The binder covers a hydrophobic hollow in LolA, a bacterial carrier of outer membrane lipoproteins. Strands and helices line the hollow, while charged side chains and an exposed loop border it.

The target sequence is: MFRRRLLHHGPSHFRQRGDVLRFRLPRGIARRGRFGLLGLILLLPLLTAWADSWEGLRAAAQGITSLEARFVQKKTLPMLARPFLSEGRFSYQAPDRLRWEYDRPVRSVLIVNGRDIKRYRKERDGWREDTGAALSVMQTVMEEILHWQQGRFDANPHFEATLETGSEPKVTLTPKDPAWRKMLRRIELTLSRRQAGVMQSVRVVEDERSFTLLEFGQVAVNRPLPAARFRDVE

The starting nanobody, numbered sequentially rather than by an antibody scheme, is: EVQLVESGGGLVQPGRSLTLSCAASGFTVSDDVTGWYRQAPGKQRELVAAIFGDSTNYADSVKGRFTISRDNAKNSIYLQMNSLRPEDTALYYCARHYLELFLSMIVWGQGTQVTVSS

Folding the sequences together gives this model.
């Protein structure tokens, strides 16, 4: 019945024959050795949320087979008098299918299905498929999003990653490649406190005056998604 | 694919005017942020003017002298440059900012040279 308590690792004094592993601690001041071990345990598990370690992030991501969310995107750029606002929807099916869709101000759909990437933009006469070299940049971005959804931050070949734990867990990604640093200073991912494996927001910092904030909401995980979601533009 | 073709550059005397044109294909100019940048020899490329919807934005150095405009029927943008100064000498680029991804992606034209000298 009882799992071993949240014993992360064990102290070397485990079992004795003829007794059960129990805590009988209330005795007096003459307790030997137990205070030190208990004090160490109490300090360590203050950070027990799913976002307390890289291993926790990966484990939580393994529990997500599908995800749907809405997002609001706010771009701040020096050439714009005001931030540019857009909104849309995100769908994910593990391990390698994504749908990134903008609803406003202009409708577009980006579909990733394994290594296949297709992009569509709504025009007056219907949907037009984009082709050509622009897709390679979009593919690179979508591959990074797949890594994030899989909880794979600390072994990313393109970024150095740091994890801040606590009440507002955050992953910060810094490009390793100097050529990428010319386009991108860092990415900050705030992790959800309410839903394990879910990103709350993403802040992409290109430079001091150029950055993008994405905020996700209405997140549903592990609901069945039709295959058409990752094939059809509508 | 997406192409931006600038024209209208040349050699002009100080105080004169010049109109740059940029014909776009592969996207609709009214759907994105478009504009003009310039790069003088030995300097970084800098924003000159941008347009999106009804909004325009100008570099301080050109306010009151330059005007950006858009013709949706011709899928083109223009830069009217008045009261030209020698410091306006640069290679002028038409640019499109693709704003639908996390990153801003800029598509550049080939550039058209403007030289202001006596």
């Amino acid at each position: 019945m009882f799992r071993r308590r949240l014993l992360h690792h064990g102290p070397s004094h485990f079992r004795q024959r003829g007794d059960v592993l129990r805590f009988r601690l209330p005795r007096g001041i003459a307790r030997r050795g137990r205070f030190g071990l208990l004090g160490l345990i109490l300090l360590l598990p203050l950070l027990t949320a799913w976002a307390d370690s890289w291993e926790g992030l990966r484990a939580a991501a393994q529990g997500i087979t599908s995800l749907e969310a809405r997002f609001v995107q706010k771009k701040t750029l020096p050439m714009l008098a005001r931030p540019f606002l857009s909104e849309g929807r995100f769908s994910y099916q593990a391990p390698d299918r994504l749908r990134w869709e903008y609803d406003r101000p202009v409708r577009s759909v980006l579909i990733v299905n394994g290594r296949d990437i297709k992009r569509y933009r709504k025009e007056r006469d219907g949907w037009r498929e984009d082709t050509g070299a622009a897709l390679s940049v979009m593919q690179t971005v979508m591959e990074e999003i797949l890594h994030w959804q899989q909880g794979r931050f600390d072994a990313n070949p393109h970024f150095e990653a740091t994890l801040e734990t606590g009440s507002e867990p955050k992953v910060t990604l810094t490009p390793k490649d100097p050529a990428w640093r010319k386009m991108l200073r860092r990415i900050e991912l705030t992790l959800s406190r309410r839903q394990a494996g879910v990103m709350q927001s993403v802040r992409v910092v290109e430079d001091e005056r150029s950055f993008t904030l994405l905020e996700f909401g209405q997140v549903a995980v592990n609901r069945p998604l039709p295959a058409a979601r990752f094939r059809d533009v509508e | 694919e997406v192409q931006l073709v600038e024209s209208g550059g040349g050699l002009v005397q100080p105080g004169r005017s010049l109109t740059l044109s940029c014909a776009a294909s592969g996207f609709t100019v009214s759907d994105d942020v478009t504009g003009w940048y310039r790069q003088a020899p030995g300097k970084q490329r800098e924003l000159v003017a941008a347009i999106f919807g009804d909004s325009t934005n100008y570099a301080d150095s050109v306010k009151g002298r330059f005007t950006i405009s858009r013709d949706n029927a011709k899928n083109s943008i223009y830069l009217q440059m008045n009261s030209l100064r020698p410091e306006d000498t640069a290679l002028y680029y038409c640019a499109r900012h693709y704003l639908e991804l996390f990153l801003s992606m800029i598509v550049w034209g080939q550039g058209t040279q403007v030289t202001v000298s006596s």

Its CDR3 loop reaches into the hollow, while CDR1, CDR2 and the framework meet the target loop around M79. Nothing here is measured in a laboratory: all structures and effects on binding are computed. Each candidate is made from, and compared with, the best design so far, called the reference.

## Positions 100 and 103

What follows from shortening two CDR3 side chains with E100->S and L103->V? Predicted binding is about the same, and the reference stays. Serine gives up salt bridges to target R119 and R121, while position 103 remains peripheral. The contacts do not explain why the loss costs so little.

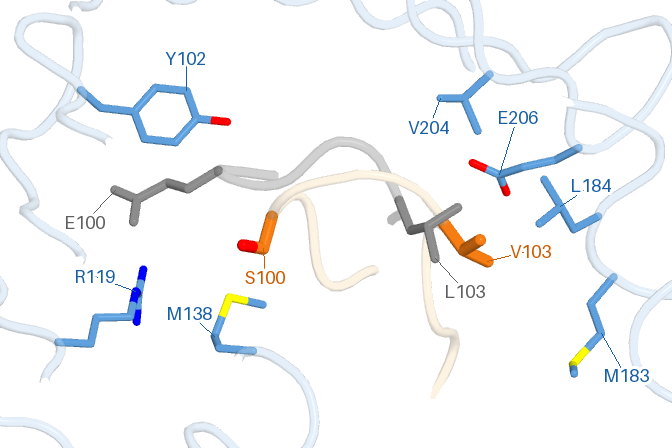
E100->S and L103->V, with old side chains gray, new ones orange, and target residues including R119 and E206 blue. These views use one predicted model apiece and draw its polar contacts as dashes; the text counts only contacts that most of the models share.

## Positions 97 and 99

How do H97->Q and L99->R fare in CDR3? The modelled interface is about as good as before, so neither is kept. Glutamine adds target L77 to its contact with M79, while arginine keeps target F84 but loses Q73 and K75. Gains and losses may cancel.

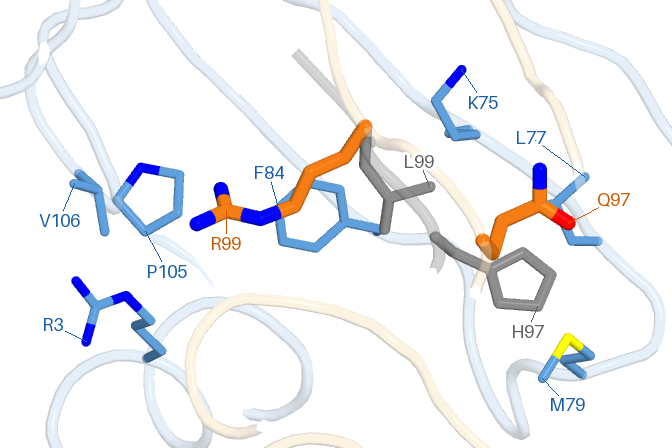
H97->Q and L99->R with target K75, L77, M79 and F84.

## Positions 27 and 52

What about F27->W in CDR1 with F52->M in CDR2? This candidate is predicted to bind more weakly. F27 only grazed target R128, whereas F52 lay against target F84. Losing that aromatic pairing may matter, but the candidate cannot be placed reliably and neither mutation is tested alone.

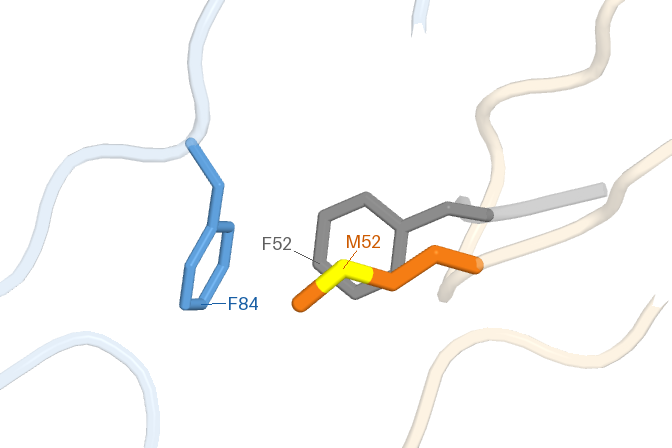
F52->M beside target F84.

## Position 104

Does a positive charge in CDR3, through S104->K, make a difference? It is predicted to improve binding, and this candidate becomes the reference. Serine made a backbone hydrogen bond to target E206. Lysine lies along that glutamate and forms a salt bridge, which probably helps in this setting.

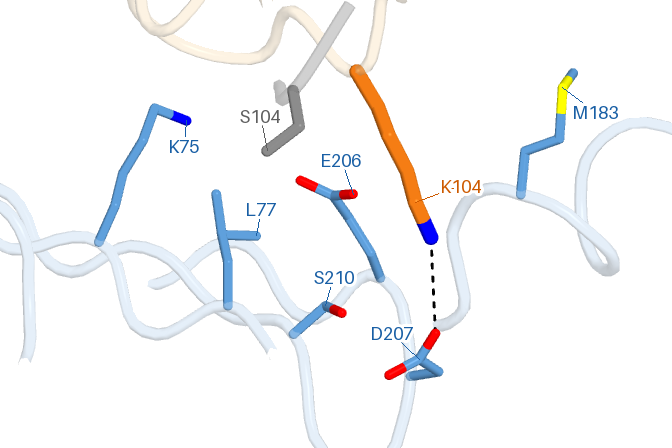
S104->K near target E206 and D207.

## Arginine at 101

And a positive charge nearby, through L101->R? Predicted binding is weaker. Leucine rested against target W100, with its backbone hydrogen-bonded to Y102. No dependable pose emerges for arginine, whose charge plausibly suits the oily hollow poorly.

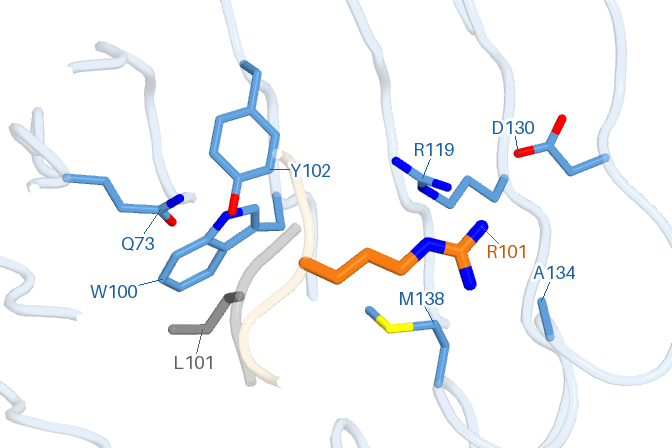
L101->R with target W100, Y102 and M138.

## Leucine at 57

What does N57->L do in CDR2? It is predicted to impair binding. Leucine still touches target M79 but cannot make asparagine's hydrogen bond to the P78 backbone, apparently gaining nothing in return. Binder K104 also loses its salt bridge to target E206.

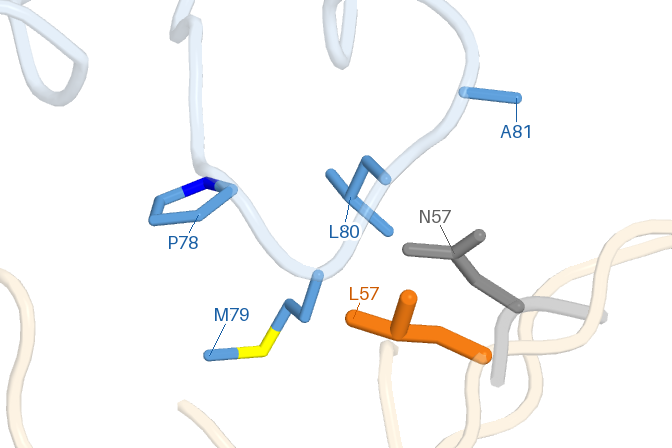
N57->L beside target P78 and M79.

## Tyrosine at 57

How does an aromatic ring fare there, with N57->Y? Predicted binding hardly changes, and the reference keeps asparagine. The same hydrogen bond and salt bridge disappear, but tyrosine lies against both P78 and M79 of the target. That broader packing may compensate.

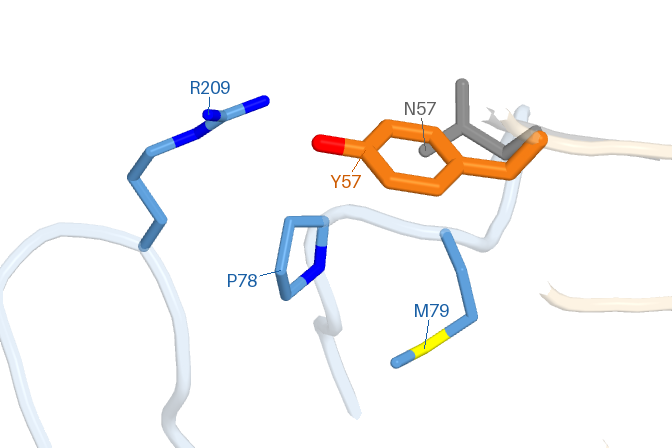
N57->Y near target P78 and M79, with the old binder laid onto the new pose.

## Positions 56 and 101

What happens when T56->D in CDR2 accompanies L101->N? The modelled interface deteriorates. Position 56 loses its faint contact with target A81, and position 101 trades target W100 for V137 and V141 as the binder shifts. A polar amide seems a poor partner for these valines, though either mutation could contribute.

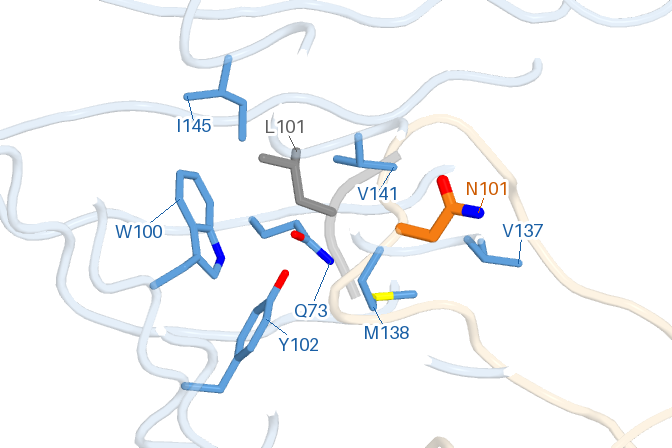
L101->N among target W100, V137 and V141.

## Positions 27 and 101

Where do F27->H and L101->Q lead? They are predicted to destabilize the complex. Histidine only skims the target. Glutamine meets target M138 instead of W100, and binder D32 loses its salt bridge to target R121. Polarity at 101 is again a plausible cause.

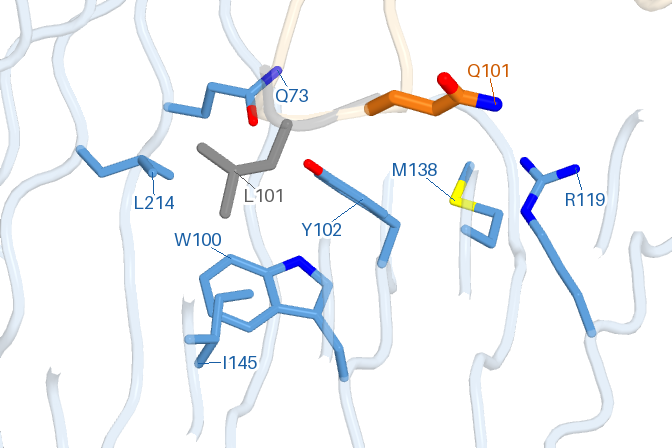
L101->Q with target W100, Y102 and M138.

## Positions 57 and 104

What if N57->L is paired with K104->R? Predicted binding is far weaker. The old side chains bonded to the target's P78 backbone and E206; the new ones cannot be located with confidence. N57->L was already unfavorable alone, and arginine appears to add to the cost.

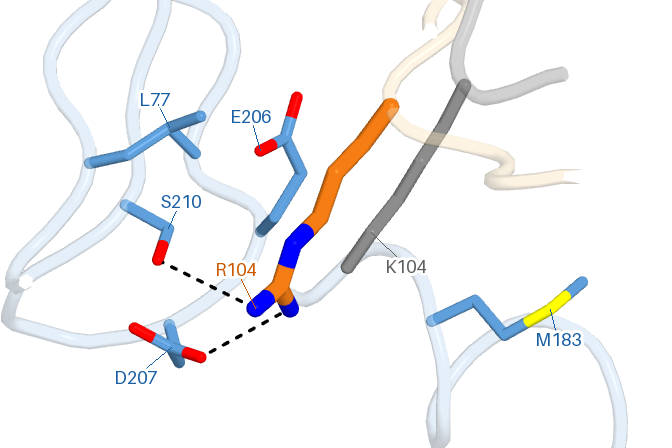
K104->R near target E206 and D207.

## Positions 99 and 100

How does CDR3 respond when L99->D and E100->F reverse its order of oily and acidic residues? The candidate is predicted to bind much more weakly, and its pose is uncertain. Leucine lay against target K75, L77 and F84, while glutamate paired with target R119. The exchange probably mismatches both neighborhoods.

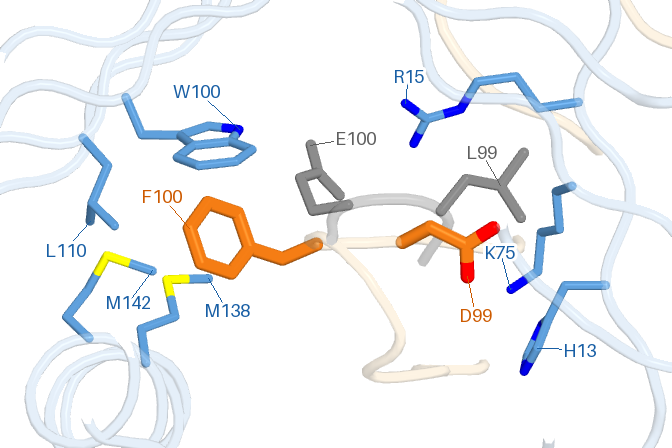
L99->D and E100->F with target K75, W100 and M138.

## Positions 103 and 104

What comes of adjacent basic residues, through L103->K and K104->R? The pair is predicted to impair binding. Arginine keeps the salt bridge to target E206, and position 103 stays marginal. However, the binder moves and its F102 leaves target V204 and L214, so lost hydrophobic packing may be responsible.

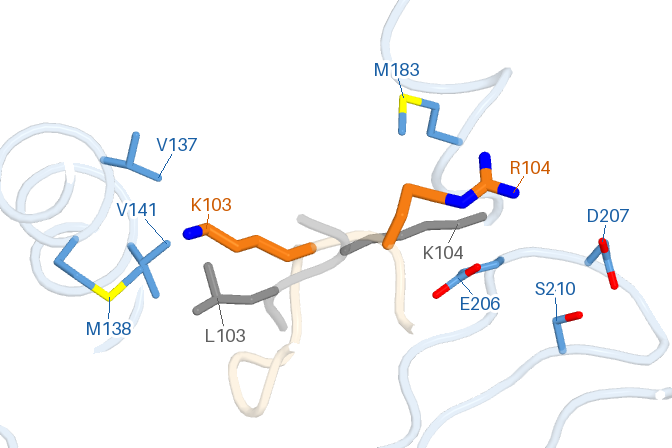
L103->K and K104->R near target V137, M138 and E206.

## Positions 33 and 99

How about V33->P in CDR1 with L99->M in CDR3? This candidate is predicted to bind more tightly and becomes the reference, retaining K104. Valine touched target L80, whereas proline also reaches M79 and F84. Methionine preserves leucine's contacts. Proline's wider nonpolar packing is a tempting explanation, but the mutations are not separated.

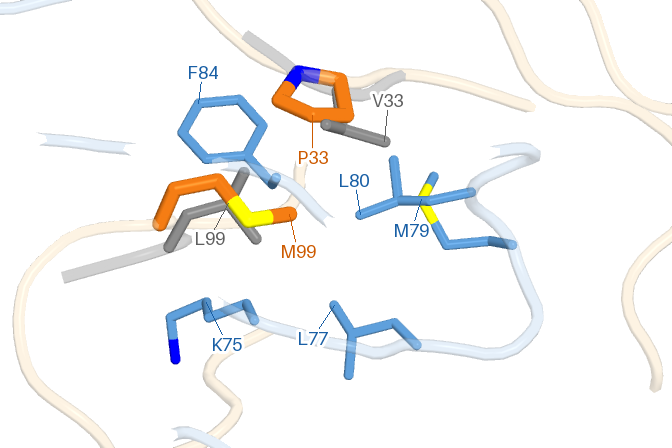
V33->P and L99->M with target L77, M79, L80 and F84.

## Positions 99 and 101

What results from enlarging one side chain and removing another, with M99->F and L101->G? The modelled interface deteriorates sharply. Phenylalanine keeps methionine's packing partners, but the binder shifts. In the current reference, L101 nestles among target W100, L110, M138, V141 and M142, a space glycine cannot fill.

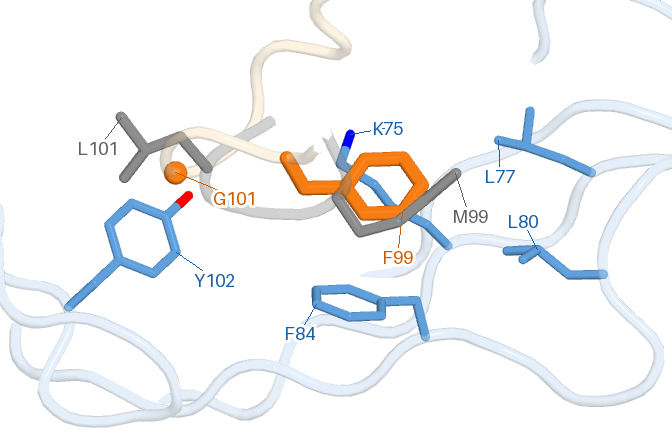
M99->F and L101->G near target K75, F84 and Y102, with the old binder laid onto the new pose.

## Aspartate at 57

Does exchanging an amide for an acid, N57->D, matter? Predicted binding is much weaker, with no trustworthy pose. Asparagine hydrogen-bonded to the backbone of target P78 and M79. Aspartate has a similar shape but cannot donate such bonds, and its charge may repel backbone oxygens.

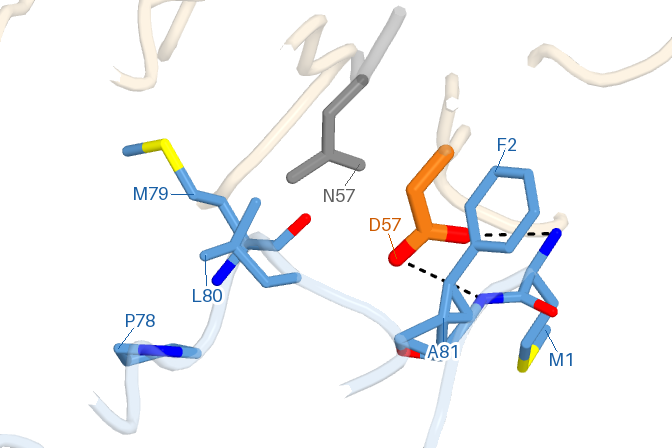
N57->D beside target P78, M79 and A81.

## Glycine at 101

What does L101->G do alone? It is predicted to destabilize the complex greatly. No reliable placement is found, but removing leucine from the target's hydrophobic cluster around W100 is the likely cause. A large loss therefore does not require M99->F.

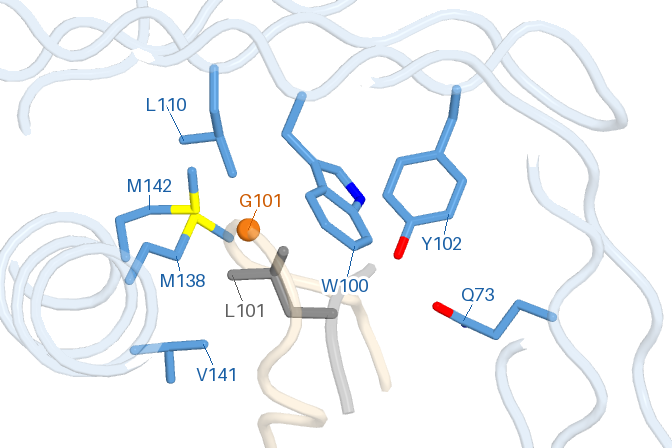
L101->G among target W100, L110 and M142, with the variant laid onto the earlier design's pose.

## Positions 53 and 104

What if G53->Q in CDR2 comes with the reversal K104->S? Predicted binding is stronger, and both are kept. Glutamine brushes target F84 and P105, where glycine had no lasting contact. Serine hydrogen-bonds to target E206, giving up lysine's salt bridge, by now with D207. Binder Y37, F52 and H97 gain packing against target M79, L80 and L77 respectively, while several CDR1 contacts vanish. A closer fit to that loop may explain the gain, which cannot be assigned to either mutation.

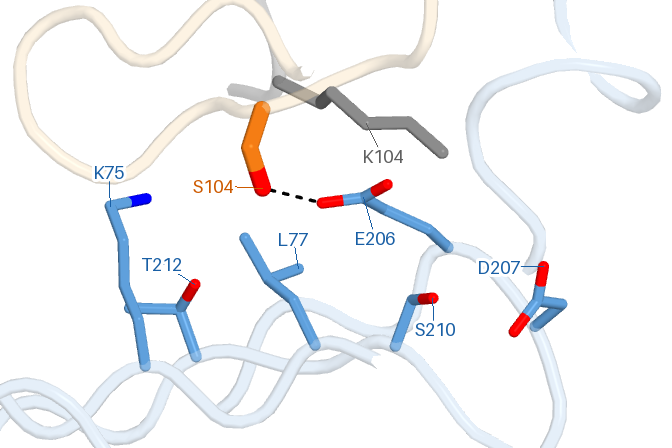
K104->S near target E206, D207 and S210.

## What LolA wants from a binder

The best design overall carries V33->P, G53->Q and L99->M. It is predicted to bind far more tightly than the start, with moderate confidence in the modelled interface.

Its sequence is: EVQLVESGGGLVQPGRSLTLSCAASGFTVSDDPTGWYRQAPGKQRELVAAIFQDSTNYADSVKGRFTISRDNAKNSIYLQMNSLRPEDTALYYCARHYMELFLSMIVWGQGTQVTVSS

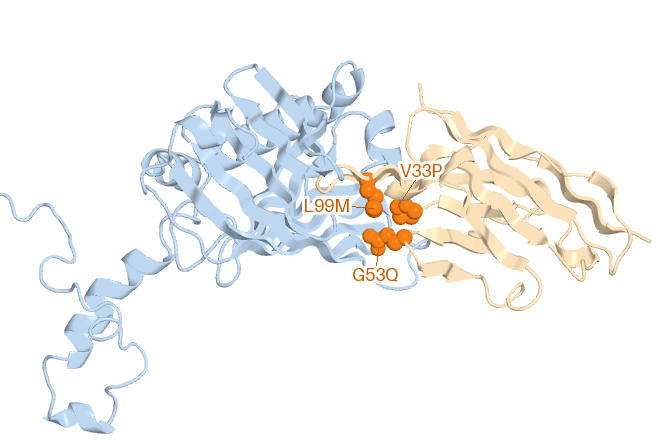
The whole final complex, with the target pale blue, the binder pale orange, and side chains that differ from the start as orange spheres.

The predictions favor hydrophobic CDR3 side chains in the hollow: L101 against target W100, L110, V141 and M142, and F102, never varied here, against residues including target I145, W148 and L214. They also favor nonpolar cover for the target's stretch from L77 to F84, supplied by binder P33, F52 and M99. At binder position 57, asparagine suits the loop's backbone, and tyrosine is tolerated.

Charge pairs look more negotiable. Binder E100 pairs with target R119 and R121, yet one candidate loses both at no clear cost, and the best design meets target E206 with a neutral serine at 104. The predictions argue against glycine, polar or charged residues at 101 and against aspartate or leucine at 57. Arginine at 104 also fares poorly, though it appears only alongside other mutations.